# Editing a minibinder against archaeal Rpo5

A tyrosine in a strand near the C-terminus marks this site on Rpo5, a subunit of archaeal DNA-directed RNA polymerase. Around it lie more strands and loops mixing acidic and hydrophobic side chains.

Target sequence: MPKKSKKKKVEKGKKEKLRSHSEIDITQHYLVPKHEILSEEEKKELLEKYKVKLEDLPKILITDPAISKLNPKPGDIVRIVRMDPVAGESVYYRVVIEE

Starting binder, 94 residues: GDEERFRRAAEILRNGGYRSPELRELLRELLASPSRRARARGVYLALRAMYINYSYAARLLGVPVDRVREADEESRLKEPTPERADAFADRVLQ

This is the structural model for those sequences.
Amino acid sequence: MPKKSKKKKVEKGKKEKLRSHSEIDITQHYLVPKHEILSEEEKKELLEKYKVKLEDLPKILITDPAISKLNPKPGDIVRIVRMDPVAGESVYYRVVIEE
Amino acid sequence: GDEERFRRAAEILRNGGYRSPELRELLRELLASPSRRARARGVYLALRAMYINYSYAARLLGVPVDRVREADEESRLKEPTPERADAFADRVLQ
């Protein structure tokens, strides 16, 4: 992909093309990050270490396709590991909720 | 405008609506805003939605990748709010 157009296609609006086009390619690379449900011990440690409550965490729906196969329950914390080609690994946490 | 788009997108995210087509369109519009600050606030939301990575965000805003990563690390454990988006924008646009 990086060399699909070393000249960026010269469509004159290269800036426009770059902004609208490359977003899709990048997100595909990160659309399948690893999702794991924390153990009760890991959950307790996380909340204590960062001094946060479950309600302070970002939410994820129990029906989300990324976690449905993990048999999640409301209140579970999901760890999401993303890989960035330049910045490396980053970890996100979300709490499972029902609609 | 950009403010209304931001508020609506943030509301969708707080409700766990990561797969919403409306969210995707709102983020696209914010990321294309001529206002650099509106773009930075949109990047904050797009990172929470995992629609973009740090490399793309840095290119979009014209800032070093490490600055984006550091600003995001301070806020990614908590729900998106306008105040946190403003703090993110202040940090990355220095």

All structures and binding changes here are a model's predictions, not experimental observations. Each round edited the binder and was compared with the reference, meaning the best design up to that point.

## Round 1: Asn15Ala/Tyr56Phe

Asn15, in the binder's helix 1, grazed target Leu61, while Tyr56 in helix 4 rested on target Glu23 and Ile26. The pair ranked about level with the reference and was not kept. Ala15 remained peripheral and Phe56 moved onto target Ile24, suggesting that neither the amide nor the hydroxyl contributed much.

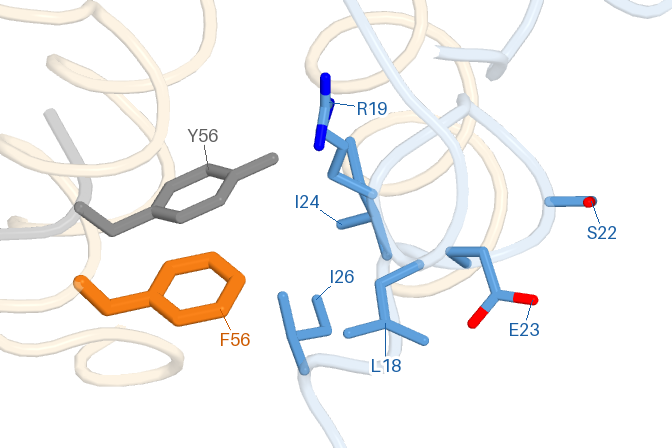
Tyr56Phe near target Glu23, Ile24 and Ile26, with the old side chain gray, the new one orange and target residues blue. These views use one predicted model apiece and draw its polar contacts as dashes; a bond that most other predictions lack is treated as absent in the text.

## Round 2: Tyr54Val/Val65Met

Tyr54 in helix 4 lay against target Ala87 and Ser90, its backbone hydrogen-bonding to target Asp84. Val65 in helix 5 touched target Val86. The ranking hardly moved, so the reference stayed. Val54 lost the backbone bond but still met Ala87, and Met65 still met Val86. Preserving that nonpolar packing may have been enough.

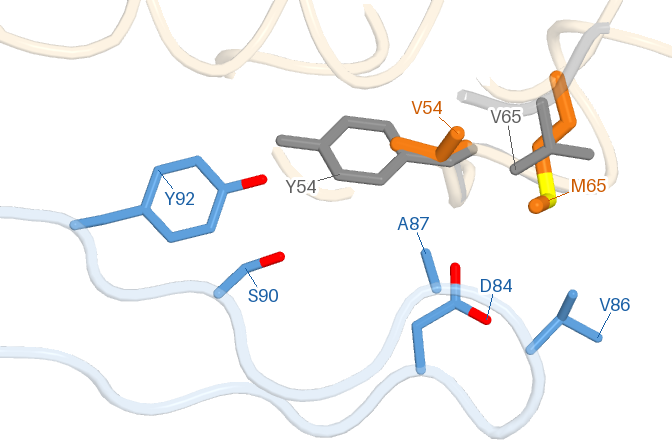
Tyr54Val/Val65Met beside target Asp84, Val86, Ala87 and Ser90.

## Round 3: Tyr18Pro/Glu79Tyr

Both positions are in loops. Tyr18 packed against target Lys59, Ile60 and Arg94, hydrogen-bonding to Arg94 and the Lys59 backbone. Glu79 made a salt bridge with Lys59 and paired backbones with target Asp56. This variant ranked lower. The model could not place it reliably, so neither edit can be singled out.

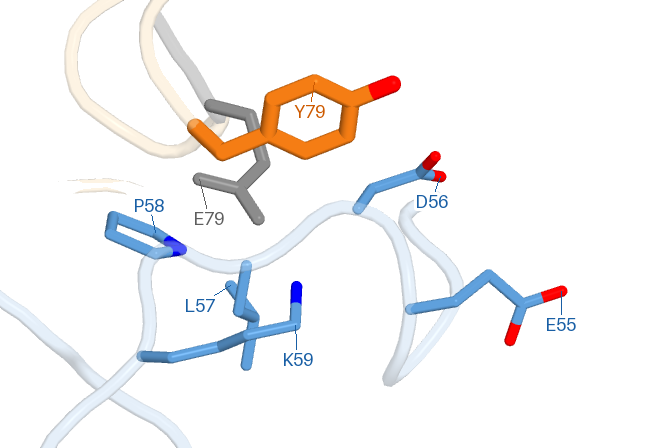
Glu79Tyr by target Asp56, Leu57, Pro58 and Lys59.

## Round 4: Lys78Phe/Glu79Ile

Loop residue Lys78 only skimmed target Val52, Asp56 and Pro58, next to Glu79 and its salt bridge. Together, the edits were predicted to stabilize the complex, and this became the reference. Phe78 settled on target Val52, while Ile79 kept the backbone bond to Asp56 and met target Leu57. Covering this hydrophobic patch probably outweighed the lost salt bridge, since charge pairs near solvent often contribute little.

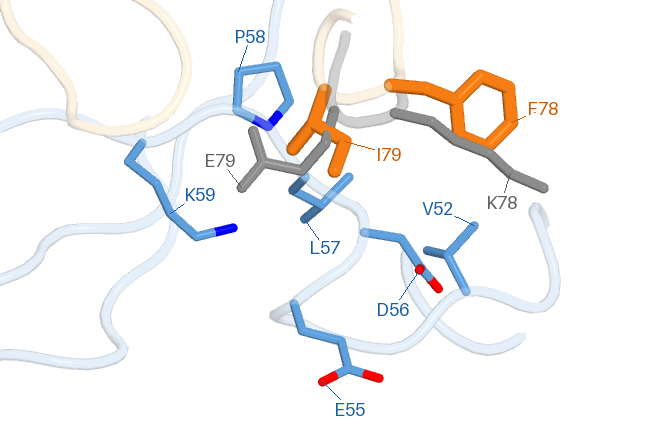
Lys78Phe/Glu79Ile beside target Val52, Asp56, Leu57 and Lys59.

## Round 5: Leu47Ala/Ile52Phe

Leu47 in helix 3 had only marginal contact with target Arg82 and Tyr92, and loop residue Ile52 hydrogen-bonded to Arg82 through its backbone. The design ranked far lower. No dependable pose emerged, although shrinking one hydrophobic residue and enlarging another could have disturbed the binder's own packing.

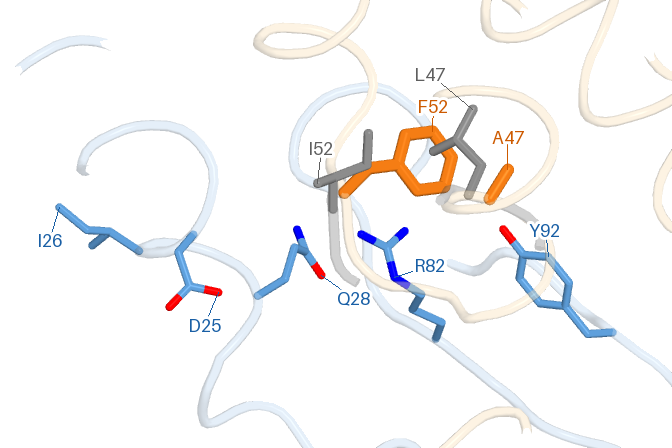
Leu47Ala/Ile52Phe near target Ile26, Arg82 and Tyr92.

## Round 6: Arg69Leu

Arg69, in helix 5, leaned on target Ala87. Leucine here was predicted to destabilize the complex. It still reached Ala87, but binder Arg76 lost its hydrogen bond to the target Val91 backbone. Arginine may help position this helix, or its charge may suit the acidic residues nearby.

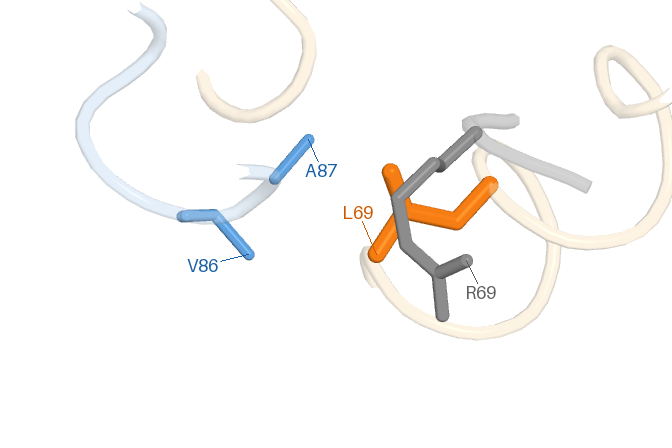
Arg69Leu next to target Val86 and Ala87.

## Round 7: Val65Arg/Arg76Met

In helix 5, Val65 touched target Val86, while Arg76 lay on target Tyr92 and hydrogen-bonded to the Val91 backbone. A large predicted destabilization followed. Arg65 maintained the Val86 contact, but Met76 merely brushed Val91. Methionine's side chain cannot donate a hydrogen bond, which is a plausible cause, though the paired edit left this unsettled.

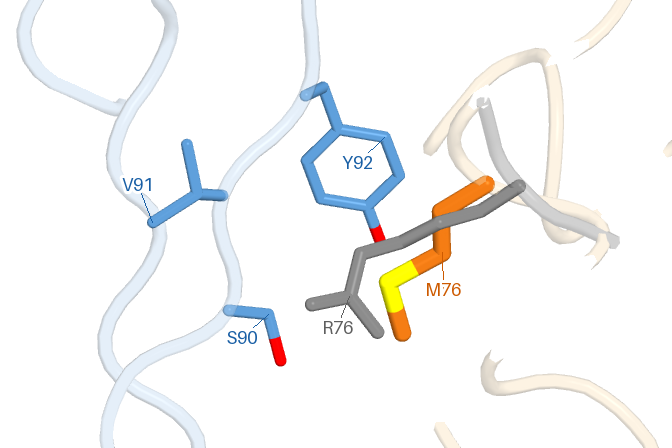
Arg76Met facing target Ser90, Val91 and Tyr92.

## Round 8: Tyr18Thr

Tyr18 spanned target Lys59, Ile60 and Arg94 with both packing and hydrogen bonds. The threonine variant ranked below the reference. Thr18 made only glancing contact with target Asp64 and Arg94. It has a hydroxyl too, but apparently lacks the reach and flat surface this spot calls for, as proline would.

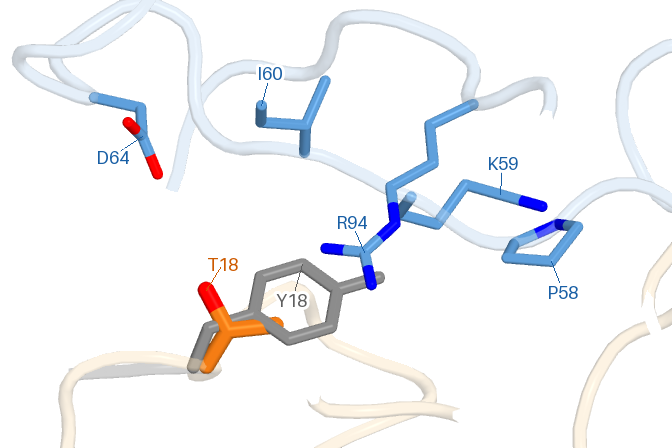
Tyr18Thr among target Lys59, Ile60, Asp64 and Arg94.

## Round 9: Tyr56Asp/Arg76Phe

In the reference, Tyr56 packed against target Asp25 and bonded to its backbone, while Arg76 engaged target Val91 and Tyr92. The combination ranked lower. Asp56 on the binder found no stable partner, and Phe76 retained Tyr92 without the hydrogen bond. Either loss could have mattered, as could placing a carboxylate near an acidic target loop.

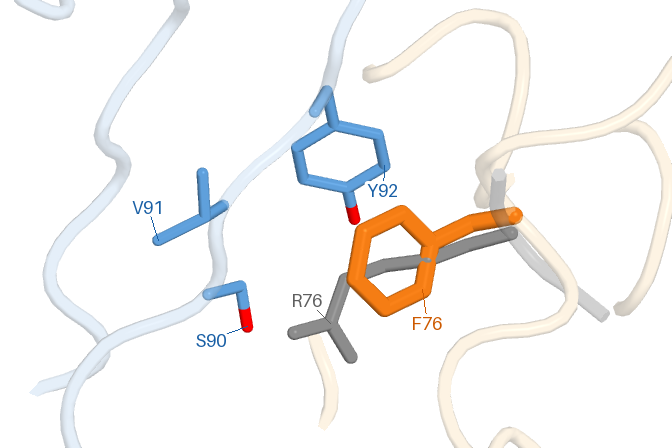
Arg76Phe alongside target Ser90, Val91 and Tyr92.

## Round 10: Arg69Trp

This edit again replaced the arginine resting on target Ala87. The model predicted a less stable complex. Trp69 preserved that contact, so the contacts do not explain the drop. With leucine also ranking lower, arginine's charge or flexibility seems more useful here than hydrophobic bulk.

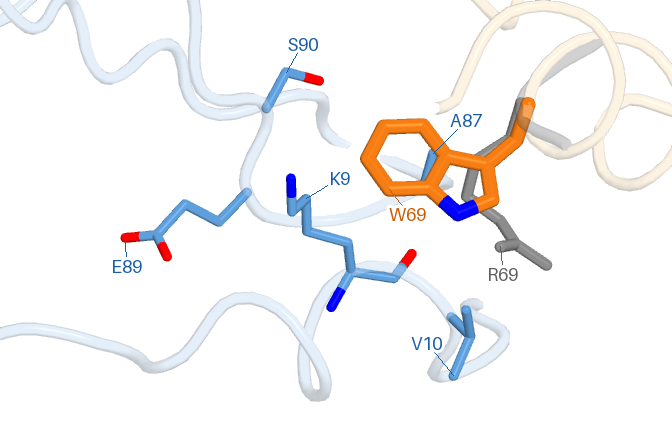
Arg69Trp near target Ala87, Glu89 and Ser90, with the old binder superimposed on the new pose.

## Round 11: Gly17Ala/Asn53Leu

Among these loop residues, Gly17 had no lasting target contact, and Asn53 lightly touched target Arg82, Asp84 and Pro85. The pair ranked higher and was carried forward. Leu53 packed against Pro85, Ala17 grazed target Leu61, and binder Gly16 gained a backbone hydrogen bond with Leu61. Leucine suits proline's nonpolar ring and alanine may have steadied its loop, but their contributions were not separated.

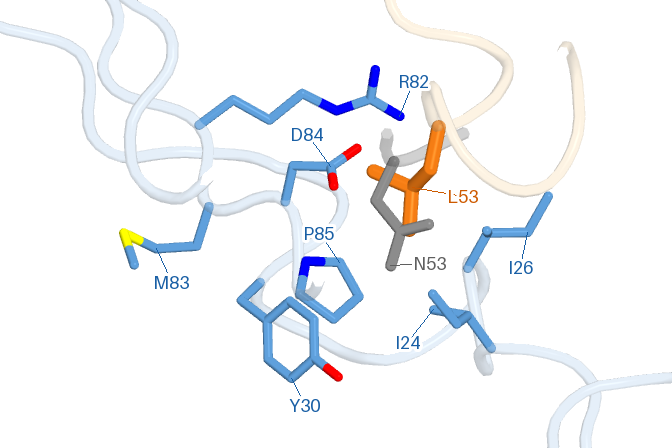
Asn53Leu near target Tyr30, Arg82, Asp84 and Pro85.

## Round 12: Ala10Val

Ala10 sat in helix 1 without any persistent target contact. Valine was predicted to stabilize the complex, giving a new reference. Val10 also stayed off the target, but binder Arg24 gained contact with target Thr27, and Ile79 shifted from target Leu57 to Pro58 and Lys59. The effect was presumably indirect, perhaps through packing within the binder.

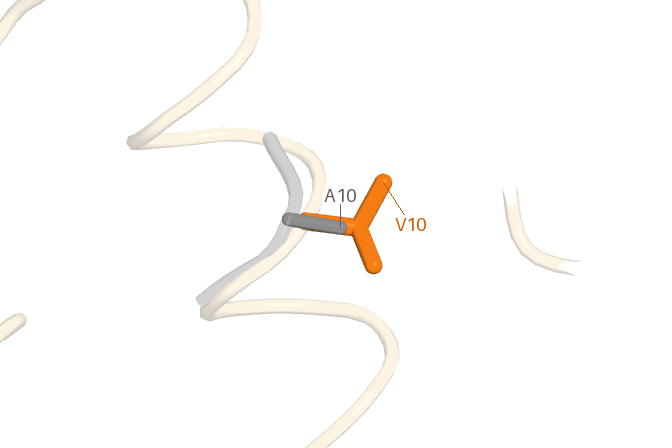
Ala10Val with the old binder superimposed on the new pose and no target residue near enough to draw.

## Round 13: Arg24Ile/Arg76Lys

Arg24 in helix 2 rested on target Thr27. Arg76 lay across target Ser90 and Tyr92 while bonding to the Val91 backbone. This design fell far below the reference. Lys76 kept the Val91 bond and added one to Ser90, but Ile24 only skimmed target Ile26, and binder Met50 lost target Ile80 and Arg82. A donor at 76 was evidently not sufficient, and the cost may have come from the wider rearrangement.

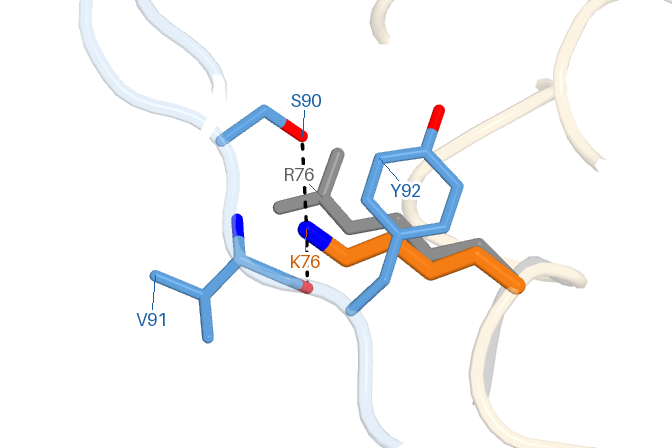
Arg76Lys against target Ser90, Val91 and Tyr92.

## Round 14: Glu25His

Glu25, in helix 2, made no consistent contact with the target. Histidine left the ranking essentially unchanged and was not adopted. It found no partner either, as expected for a position outside the interface.

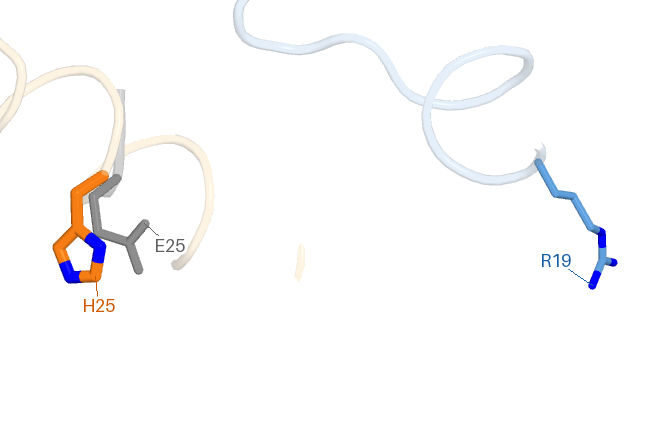
Glu25His near target Arg19.

## Round 15: Arg76Met

Here Arg76, with its contacts to target Ser90, Val91 and Tyr92, was changed alone. The edit was predicted to destabilize the complex greatly. Met76 still lay on Tyr92, but the Val91 hydrogen bond vanished, as did binder Tyr54's backbone bond to target Asp84. Arginine's combination of a donor and a flat, charged group beside an aromatic ring probably explains why it was hard to replace.

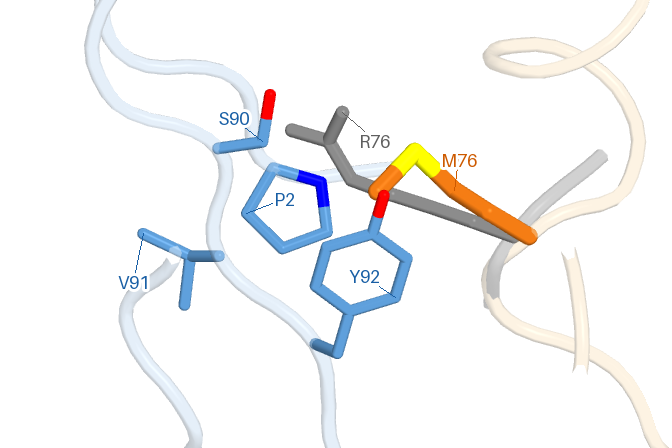
Arg76Met beside target Ser90, Val91 and Tyr92.

## Round 16: Leu53Asn/Ile79Pro

Leu53 was packing against target Tyr30 and Pro85. Ile79 covered target Asp56, Pro58 and Lys59, pairing backbones with Asp56. The variant ranked much lower. Asn53 returned to marginal contact, while Pro79 still packed but lost the backbone bond. Proline has no amide hydrogen to donate, so both edits plausibly hurt.

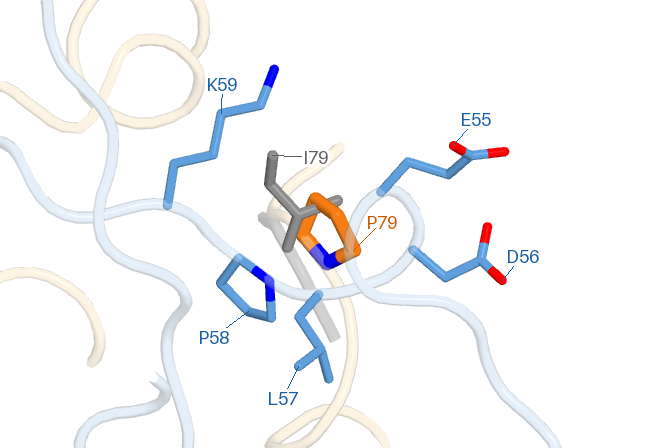
Ile79Pro near target Asp56, Leu57, Pro58 and Lys59.

## Round 17: Leu60Val

Leu60 in helix 4 touched target Ile24. Shortening it made no clear difference to predicted stability, and the reference stood. Val60 no longer held that contact, which was probably dispensable.

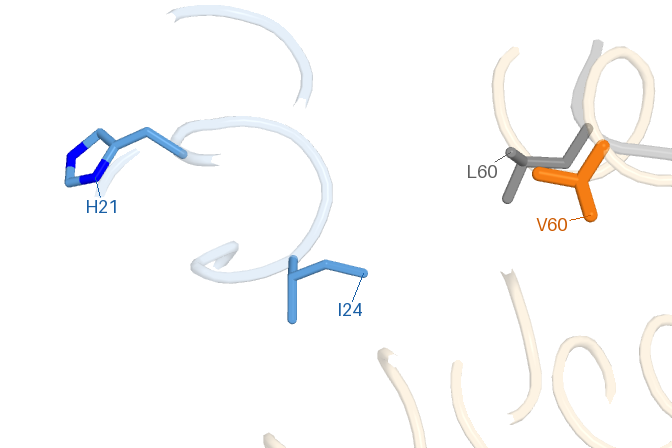
Leu60Val near target His21 and Ile24.

## Round 18: Phe78Lys/Ile79Glu

These edits restored the starting residues. Phe78 by now only brushed target Val52, Asp56 and Pro58, while Ile79 packed on Asp56, Pro58 and Lys59. The reversal ranked far lower. Glu79 recovered the salt bridge and kept the backbone bond, but the packing disappeared, and Lys78 remained peripheral. As in round 4, this patch appeared to prefer the hydrophobic pair.

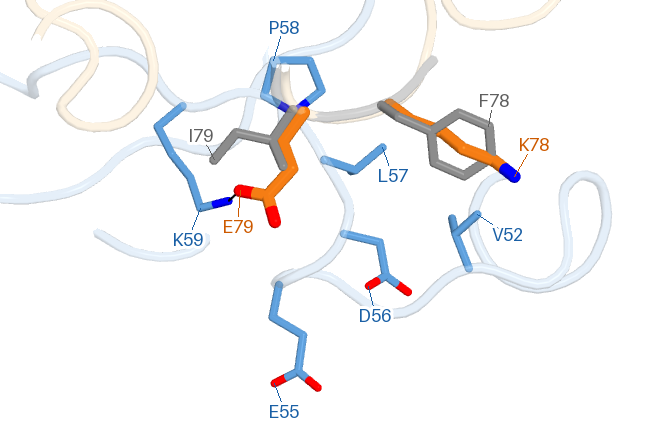
Phe78Lys/Ile79Glu by target Val52, Asp56, Pro58 and Lys59.

## Round 19: Tyr54His

Tyr54 packed against target Asp84 and Ala87 and bonded to Asp84 through its backbone. Histidine brought a large predicted loss of stability. His54 kept the bond but lost the packing, and binder Gly16 and Tyr18 lost their bonds to target Leu61 and Lys59, respectively. Since valine was tolerated in round 2, albeit alongside Val65Met, nonpolar contact with Ala87 may matter more than having a ring.

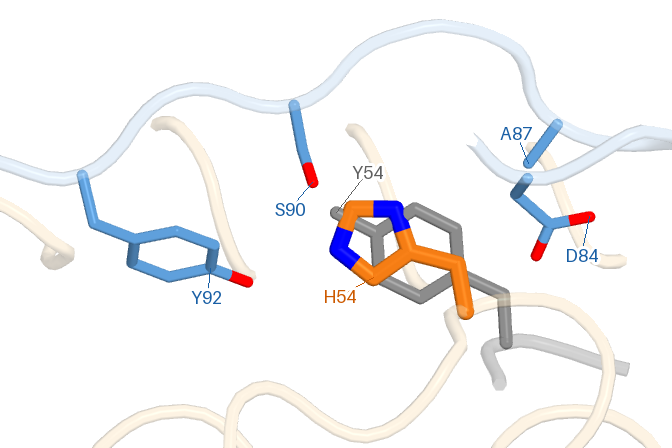
Tyr54His near target Asp84, Ala87, Ser90 and Tyr92.

## What the target favors

The best design came from round 12 and carried Ala10Val/Gly17Ala/Asn53Leu/Lys78Phe/Glu79Ile. It ranked far above the start, with a confidently predicted interface.

Final sequence: GDEERFRRAVEILRNGAYRSPELRELLRELLASPSRRARARGVYLALRAMYILYSYAARLLGVPVDRVREADEESRLFIPTPERADAFADRVLQ

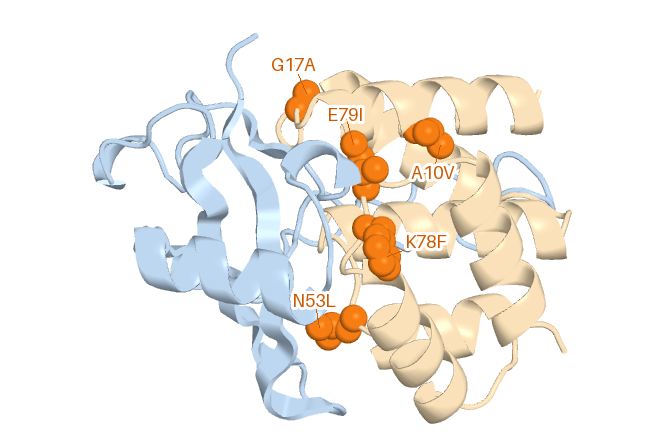
The final complex, with the target pale blue, the binder pale orange and side chains differing from the start as orange spheres.

The predictions favor tyrosine at binder position 18, reaching target Lys59 and Arg94, and arginine at 76, against target Val91 and Tyr92. They also prefer arginine at 69 and a side chain at 54 that packs on target Ala87. Hydrophobic residues are favored at 78 and 79, along the target's Val52 to Lys59 stretch, and leucine at 53 against target Pro85, although these were only tested in pairs. Valine at 10 appears to help indirectly, while positions 25 and 60 look tolerant.

The models argue against shortening Tyr18, putting histidine at 54, swapping Arg69 or Arg76 for hydrophobic residues, or restoring the charged pair at 78 and 79. They also favor preserving the backbone hydrogen bonds to target Asp56, Leu61 and Arg82, which makes proline at 79 a choice to avoid.